# Mutating a minibinder against an Acidobacteriota SH3 protein

The target is the ligand-binding protein SH3 from an Acidobacteriota bacterium.

Target sequence: MQTPHRKVRIKLEHRIEYPDPIRVEAGERVNVGREDADSPGWKWCKAADGREGWVPVELLSGEGAEATVLQDYSARELEVRPGEEVIVEEARHDWLLVRNGEGKRGWIPAWNTEPL

Starting binder: SAREALERIVEAIFDGDDEGLKEAIRELARDEDDPNEAFSSFLRPARRIAFLLAEGASVEELQEKFPALFEEHPELAELLRRR

In silico complex, binder last:
């Protein structure tokens, strides 16, 4: 299977928002709150362990105030500094899941990046 | 007060003060039904607004990009224009 390796350069620093945001496994039930009106595609969710955070709507199965998570997901963000180059593993809405040269993974806003 | 928190948010945006921005947004979100959601739903566009203003965006462009934020906080556009 051919997997494109897309690299981007960081142009704007990103600092994390939460130290311990929602992390869930496929099959977990979560409480589903509102969708972010200015960033469609993300819903505020709360897991049974009390962790909360934004989850892409396409990973939620079900309707209303509860859903089943369709795949393992972590809302963990990655702190990045200008000039870093990172590998894009996923892109969801306006965010990129990236991996840095140290092997650390996390979400950053796409607008913090530029093409190589 | 809510207005005072908005004023500090705008000041932090123009000063590039991300920690001050977080502190002011937490104050604004404190009395919301879901303070953590309210904090995050303001912080994400606020950081983008700071970046866009540094690149020369007008307040009108910001209102088009973040209509819900400016609707929820009708004083925000005026406060941004003053700076």
């Amino acid at each position: 299977m051919q997997t494109p390796h897309r690299k981007v350069r960081i142009k704007l620093e990103h600092r994390i928002e939460y130290p311990d945001p929602i992390r869930v496994e496929a099959g977990e039930r979560v409480n589903v709150g509102r969708e972010d009106a200015d960033s469609p595609g993300w819903k505020w969710c709360k897991a049974a362990d009390g962790r909360e955070g934004w989850v892409p709507v396409e990973l939620l199965s079900g309707e209303g105030a509860e859903a089943t998570v369709l795949q393992d997901y972590s809302a963990r963000e990655l702190e990045v500094r200008p000039g870093e180059e990172v590998i894009v593993e996923e892109a969801r809405h306006d965010w990129l899941l990236v991996r840095n040269g140290e092997g650390k993974r996390g979400w950053i806003p796409a607008w913090n990046t530029e093409p190589l | 007060s809510a207005r005072e928190a908005l004023e500090r948010i705008v000041e932090a945006i123009f000063d590039g003060d991300d920690e001050g921005l977080k502190e002011a947004i937490r104050e604004l979100a404190r009395d919301e039904d879901d303070p953590n959601e309210a904090f995050s739903s303001f912080l994400r566009p606020a950081r983008r607004i700071a970046f866009l203003l540094a690149e020369g965006a007008s307040v009108e462009e910001l209102q088009e990009k973040f209509p819900a934020l400016f609707e929820e906080h009708p004083e925000l556009a005026e406060l941004l224009r003053r700076r």

All structures and outcomes here are computer predictions, not laboratory measurements.

## D18→K, K22→A and P45→A

What happens when D18→K and K22→A in the binder's helix 2 join P45→A in helix 3? The mutant comes out ahead in the prediction and becomes the parent sequence.

K18 rests against target R15, which D18 only grazed, and A22 meets target E17, whereas K22 brushed I16. Position 45 makes no lasting contact, though replacing proline may steady the helix. Binder F39 gains contact with target E17 as binder S40 and R44 lose their polar bonds to it. No single mutation can take the credit.

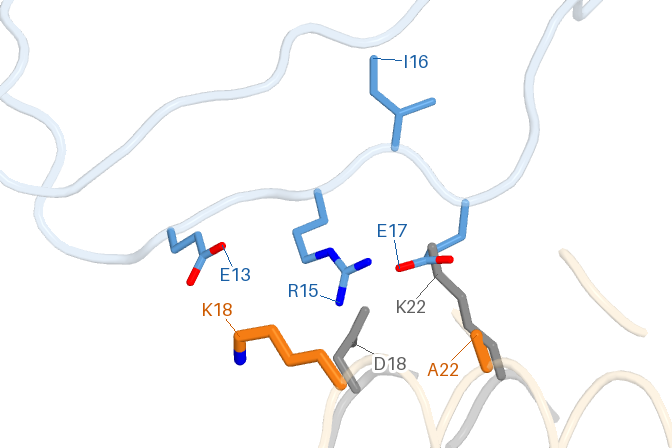
D18→K and K22→A near target E13, R15, I16 and E17, with old side chains gray, new ones orange and target residues blue. Each close-up shows one of several predicted models, with close polar atoms joined by dashes; the text counts only contacts that most of the models share.

## E37→D, R44→Y and L69→I

How does the binder fare with E37→D and R44→Y in helix 3, plus L69→I in helix 5? It ranks far worse, and no reliable complex is predicted.

In the parent sequence, E37 forms a salt bridge with target R34, R44 lies against target W42, W54 and W95, and L69's backbone hydrogen-bonds to target D38. Any of the three mutations could be responsible.

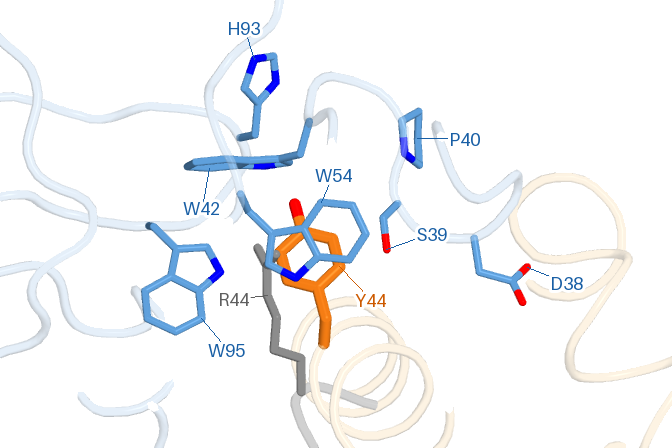
R44→Y among target D38, S39, W42, W54 and W95.

## E37→D

What does E37→D do alone? The mutant is far inferior by the score, with no dependable placement on the target.

Aspartate keeps the charge but is one carbon shorter. Glutamate's length probably lets it lie along target W44 and W54 while reaching R34. This mutation could account for the preceding result, leaving the effects of R44→Y and L69→I unknown.

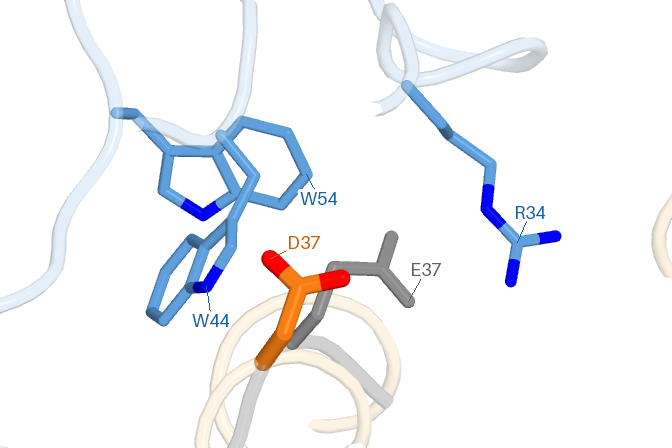
E37→D, overlaid on the parent sequence's pose, beside target R34, W44 and W54.

## N36→Y

What is the effect of N36→Y in helix 3? The mutant falls far behind in the prediction, and its position on the target is uncertain.

Binder N36 sits against target Y18 and hydrogen-bonds to target E52. A tyrosine ring may be too bulky for the space that this compact amide fills.

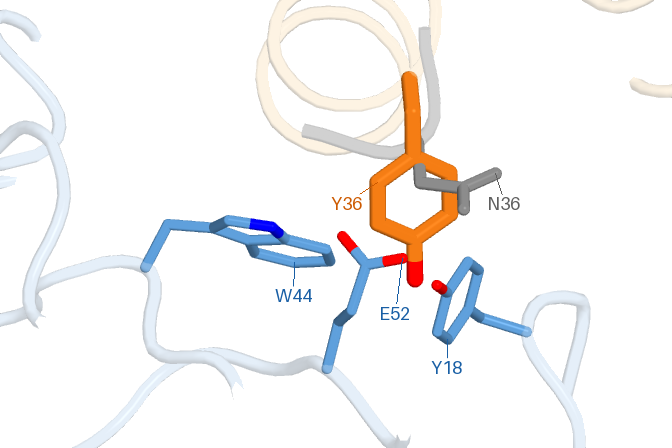
N36→Y, overlaid on the parent sequence's pose, near target Y18, W44 and E52.

## S40→I

How does isoleucine compare with serine at position 40 in helix 3? S40→I ranks far worse.

Binder S40 touches target W44 and W54 and hydrogen-bonds to W54. I40 meets target Y18 and W44 but has no hydroxyl for that bond. Binder S41 also loses its contacts with target D36 and W54, and binder R44 leaves target W42. New contacts from binder K18 and D34 apparently cannot compensate.

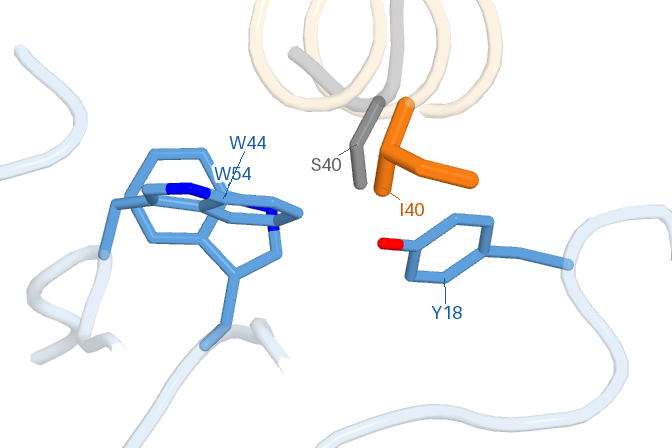
S40→I beside target Y18, W44 and W54.

## F39→K

What follows from F39→K, also in helix 3? By the score it is far inferior, and no convincing complex emerges.

Binder F39 leans on target E17. Lysine might seem a natural partner for that acid, but the ring may supply a shape, or support for the binder's fold, that a flexible charged chain cannot.

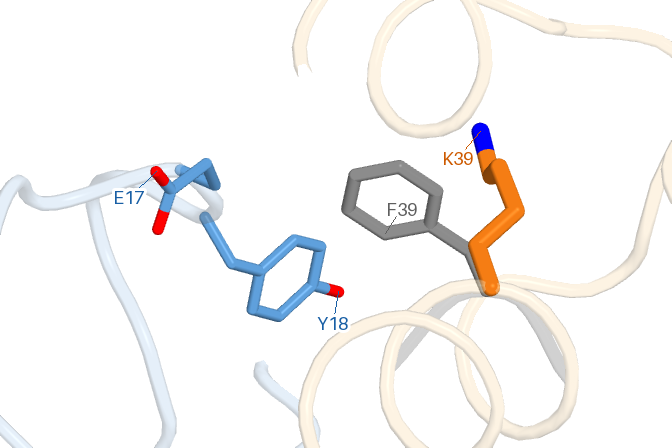
F39→K near target E17 and Y18.

## E37→S

How does a small polar residue do at position 37? E37→S comes out far behind in the prediction, without a trustworthy pose.

Serine has neither the charge to pair with target R34 nor the length to cover target W44 and W54. Together with E37→D, this suggests that reach matters here.

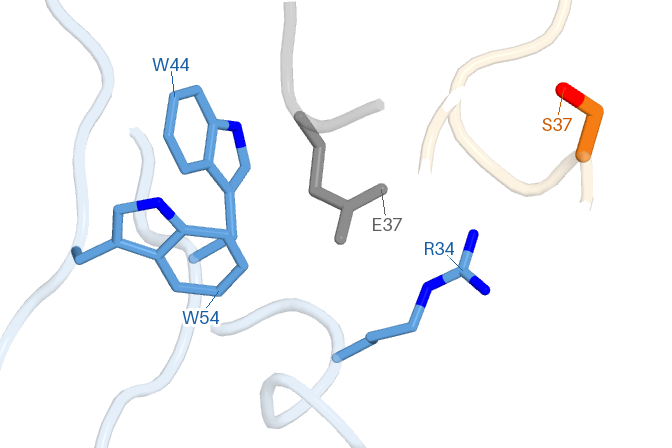
E37→S, overlaid on the parent sequence's pose, beside target R34, W44 and W54.

## F66→Y

What does F66→Y do in the loop before helix 5? The mutant ranks far worse and cannot be placed with confidence.

Binder F66 rests against target D38, and tyrosine adds only a hydroxyl. That group might crowd the loop or be buried without a partner, but the contacts do not settle the cause.

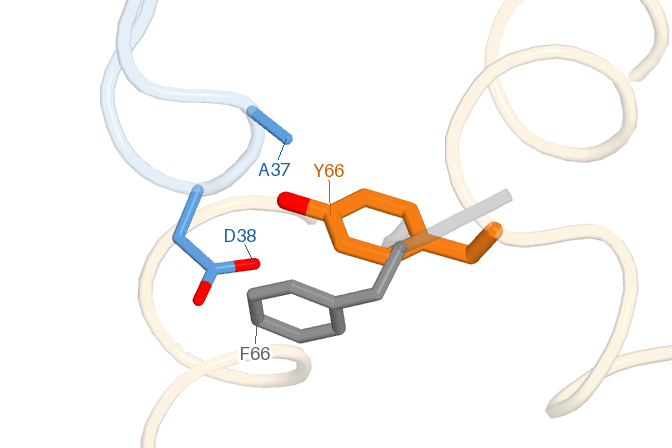
F66→Y near target A37 and D38.

## A68→G

How does A68→G in helix 5 compare with the parent sequence? It is superior by the score and is carried forward.

Both alanine and glycine hydrogen-bond to target D38 through the backbone, so the contacts do not explain the gain. Glycine's flexibility may let the start of the helix settle more comfortably against the acid.

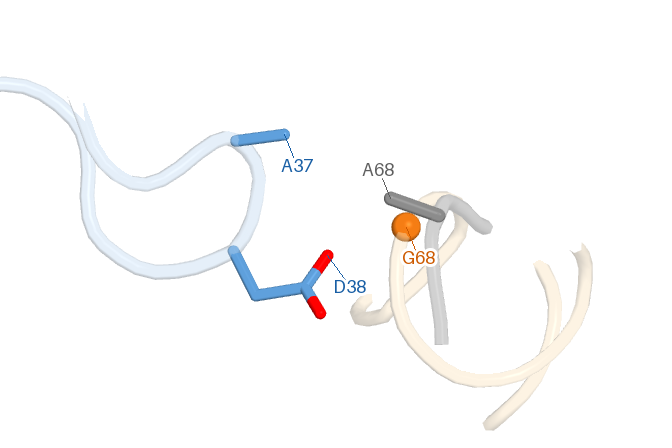
A68→G near target A37 and D38.

## R48→H, K65→R and P67→A

What comes of combining R48→H, K65→R and P67→A, in helices 3, 4 and 5 respectively? The prediction puts this mutant far behind, with no reliable arrangement of the two chains.

Binder R48 forms a salt bridge with target D94 and touches W111, while binder K65 and P67 only skim target D38. Histidine is shorter than arginine and mostly uncharged, and removing proline may loosen the region facing D38. This mutant cannot separate those effects.

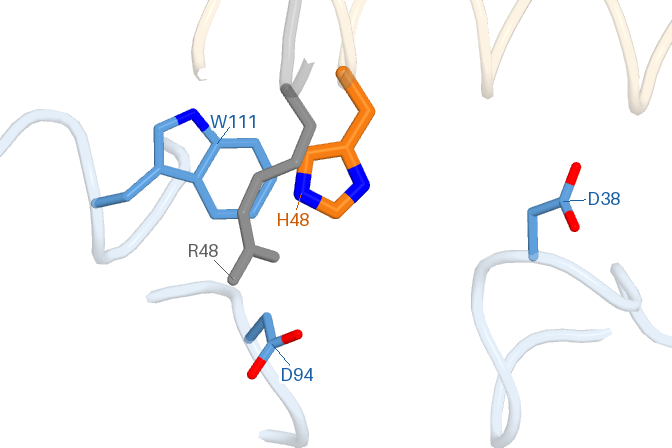
R48→H, overlaid on the parent sequence's pose, with target D38, D94 and W111.

## I13→L

What is the effect of I13→L in helix 1? The mutant ranks worse.

Neither residue keeps any contact with the target, so the interface offers no explanation. The different branching may alter packing within the binder.

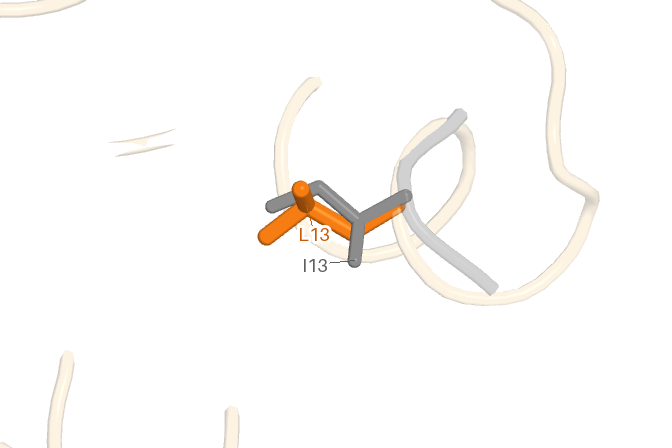
I13→L, with no target residue close enough to be drawn.

## S40→K

How does lysine fare at position 40? S40→K is far inferior by the score, and its pose is unresolved.

A long, charged chain replaces the small hydroxyl that bonds to target W54. As with isoleucine, extra bulk and loss of that hydroxyl are plausible causes.

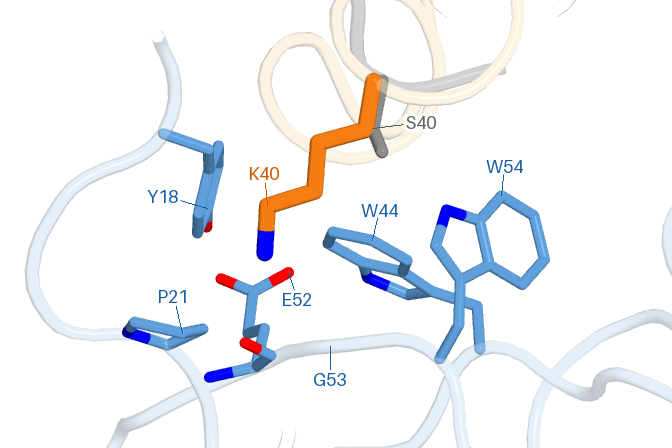
S40→K, overlaid on the parent sequence's pose, among target Y18, W44, E52 and W54.

## R47→N

What happens with R47→N in helix 3? The mutant lands far behind in the prediction.

Binder R47 hydrogen-bonds to the backbone of target R15, whereas N47 holds no lasting contact. Asparagine can donate hydrogen bonds too, but is probably too short to span this gap.

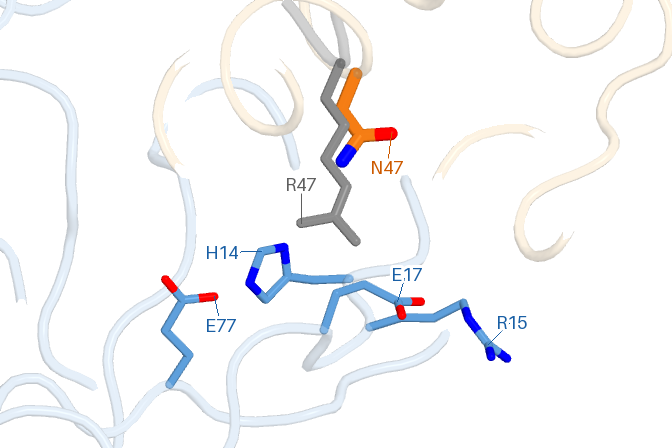
R47→N near target H14, R15 and E17.

## N36→Y, E37→L and F66→I

How do N36→Y, E37→L and F66→I behave together? They rank far worse, yielding no credible complex.

The mutations remove the amide that bonds to target Y18 and E52, the acid that pairs with target R34 and the ring beside target D38. N36→Y already ranked far worse alone, so little can be learned about the other two.

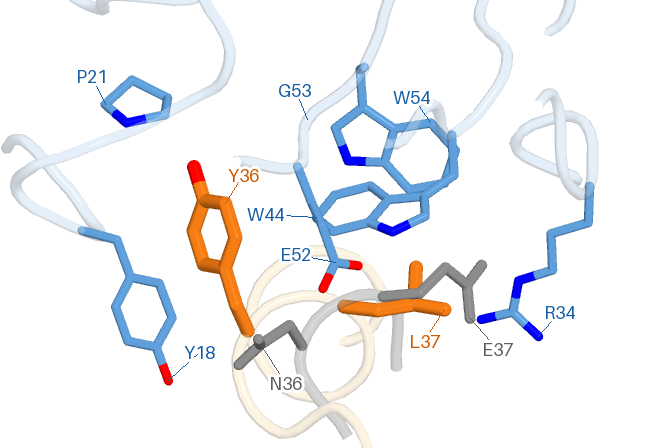
E37→L and N36→Y among target Y18, R34, W44, E52 and W54.

## A22→V, N36→T and R44→K

What results from A22→V in helix 2 with N36→T and R44→K in helix 3? This combination is far inferior by the score and has no well-defined pose.

Valine adds bulk beside target E17, and threonine shortens the polar reach toward target Y18 and E52. Lysine keeps the charge but lacks arginine's flat guanidinium group, which may suit target W54 and W95. Their individual effects remain unknown.

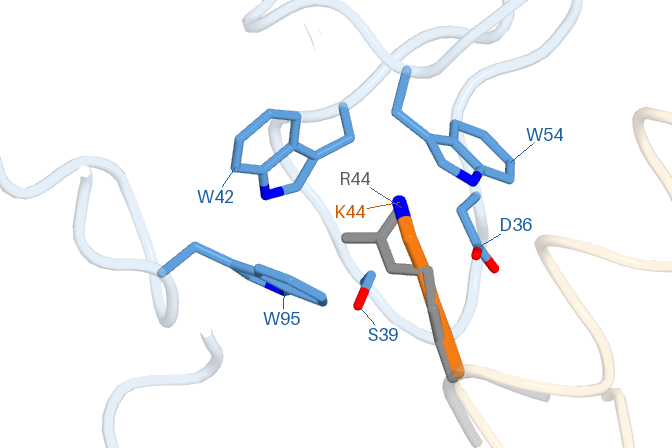
R44→K, overlaid on the parent sequence's pose, near target W42, W54 and W95.

## S40→T

How does threonine do at position 40? S40→T comes out far ahead in the prediction and becomes the parent sequence.

T40 keeps the hydrogen bond to target W54 and now nestles against Y18, where serine lay against W44 and W54. Binder D34 gains a hydrogen bond to target W44, while binder N36 loses its bond to target E52. Isoleucine also reached Y18, so the advantage probably lies in adding just a methyl group while keeping the hydroxyl.

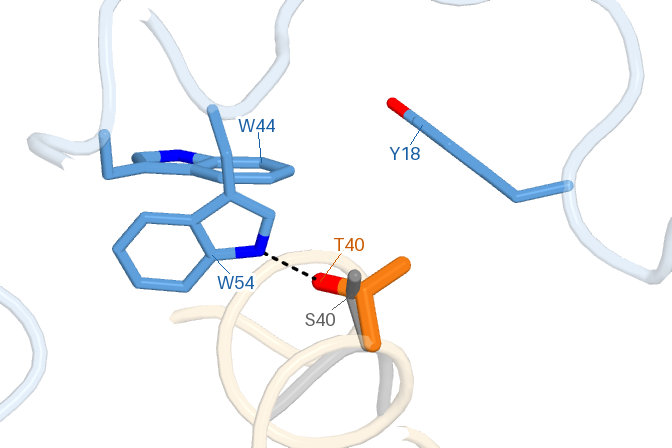
S40→T beside target Y18, W44 and W54.

## R48→H

What does R48→H do alone? The mutant ranks about level with the parent sequence and is not carried forward.

H48 still touches target W111 but gives up the salt bridge with target D94, which therefore seems dispensable. That points toward K65→R or P67→A in the earlier triple mutant, although the parent sequence has since changed.

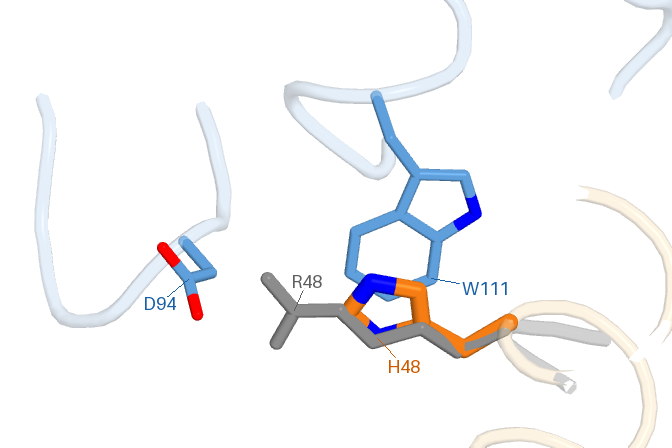
R48→H near target D94 and W111.

## R47→I, G68→N and L69→H

How does the binder respond to R47→I in helix 3 with G68→N and L69→H in helix 5? It ranks far worse, and the prediction finds no secure placement.

Isoleucine cannot make R47's side-chain hydrogen bond to the backbone of target R15. Positions 68 and 69 bond to target D38 through their own backbones, which new side chains might displace. Losing R47 fits the R47→N result, but no mutation is isolated here.

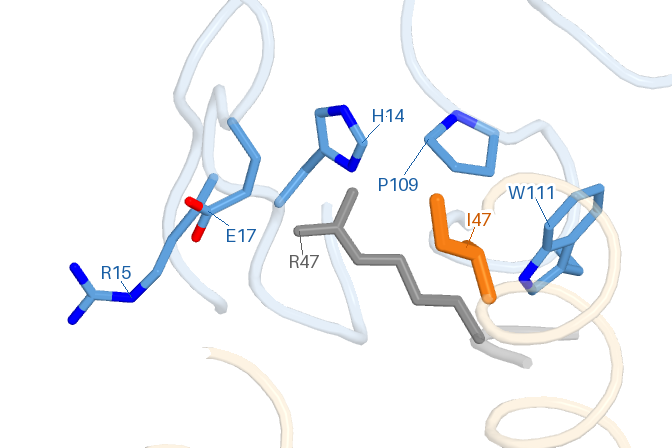
R47→I, overlaid on the parent sequence's pose, near target H14, R15, E17 and W111.

## What this target wants from a binder

The best design carries D18→K, K22→A, S40→T, P45→A and A68→G. It ranks far better than the start, and its interface is predicted with confidence.

Final binder: SAREALERIVEAIFDGDKEGLAEAIRELARDEDDPNEAFTSFLRAARRIAFLLAEGASVEELQEKFPGLFEEHPELAELLRRR

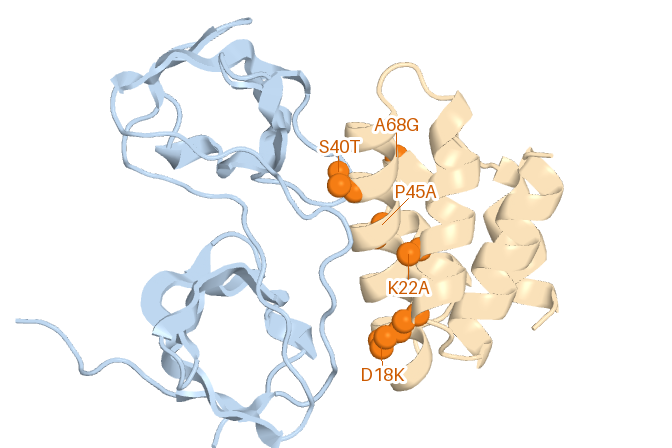
The whole final complex, with the target pale blue, the binder pale orange and side chains that differ from the start as orange spheres.

The predictions favor a binder that lays helix 3 across the target's aromatic residues. Position 40 does best with threonine, small and able to hydrogen-bond to target W54. They also favor a compact asparagine at 36 against target Y18, phenylalanine at 39 beside target E17, and a long arginine at 47 reaching the backbone of target R15. Glutamate is preferred at 37, where it covers target W44 and W54, although its salt bridge to R34 is absent from the final model.

Binder R44 lies against target W42, W54 and W95, and binder F51 against target L12 and W111, but neither is tested alone. Position 48 accepts arginine or histidine beside target W111. Around target D38, the predictions favor phenylalanine at 66 and glycine at 68, with the backbones of 68 and 69 supplying hydrogen bonds.

The changes to avoid, by these predictions, are shorter side chains at 37 and 47, bulky ones at 36 and 40, and lysine at 39. Even conservative mutations such as F66→Y and I13→L can cost a design its rank.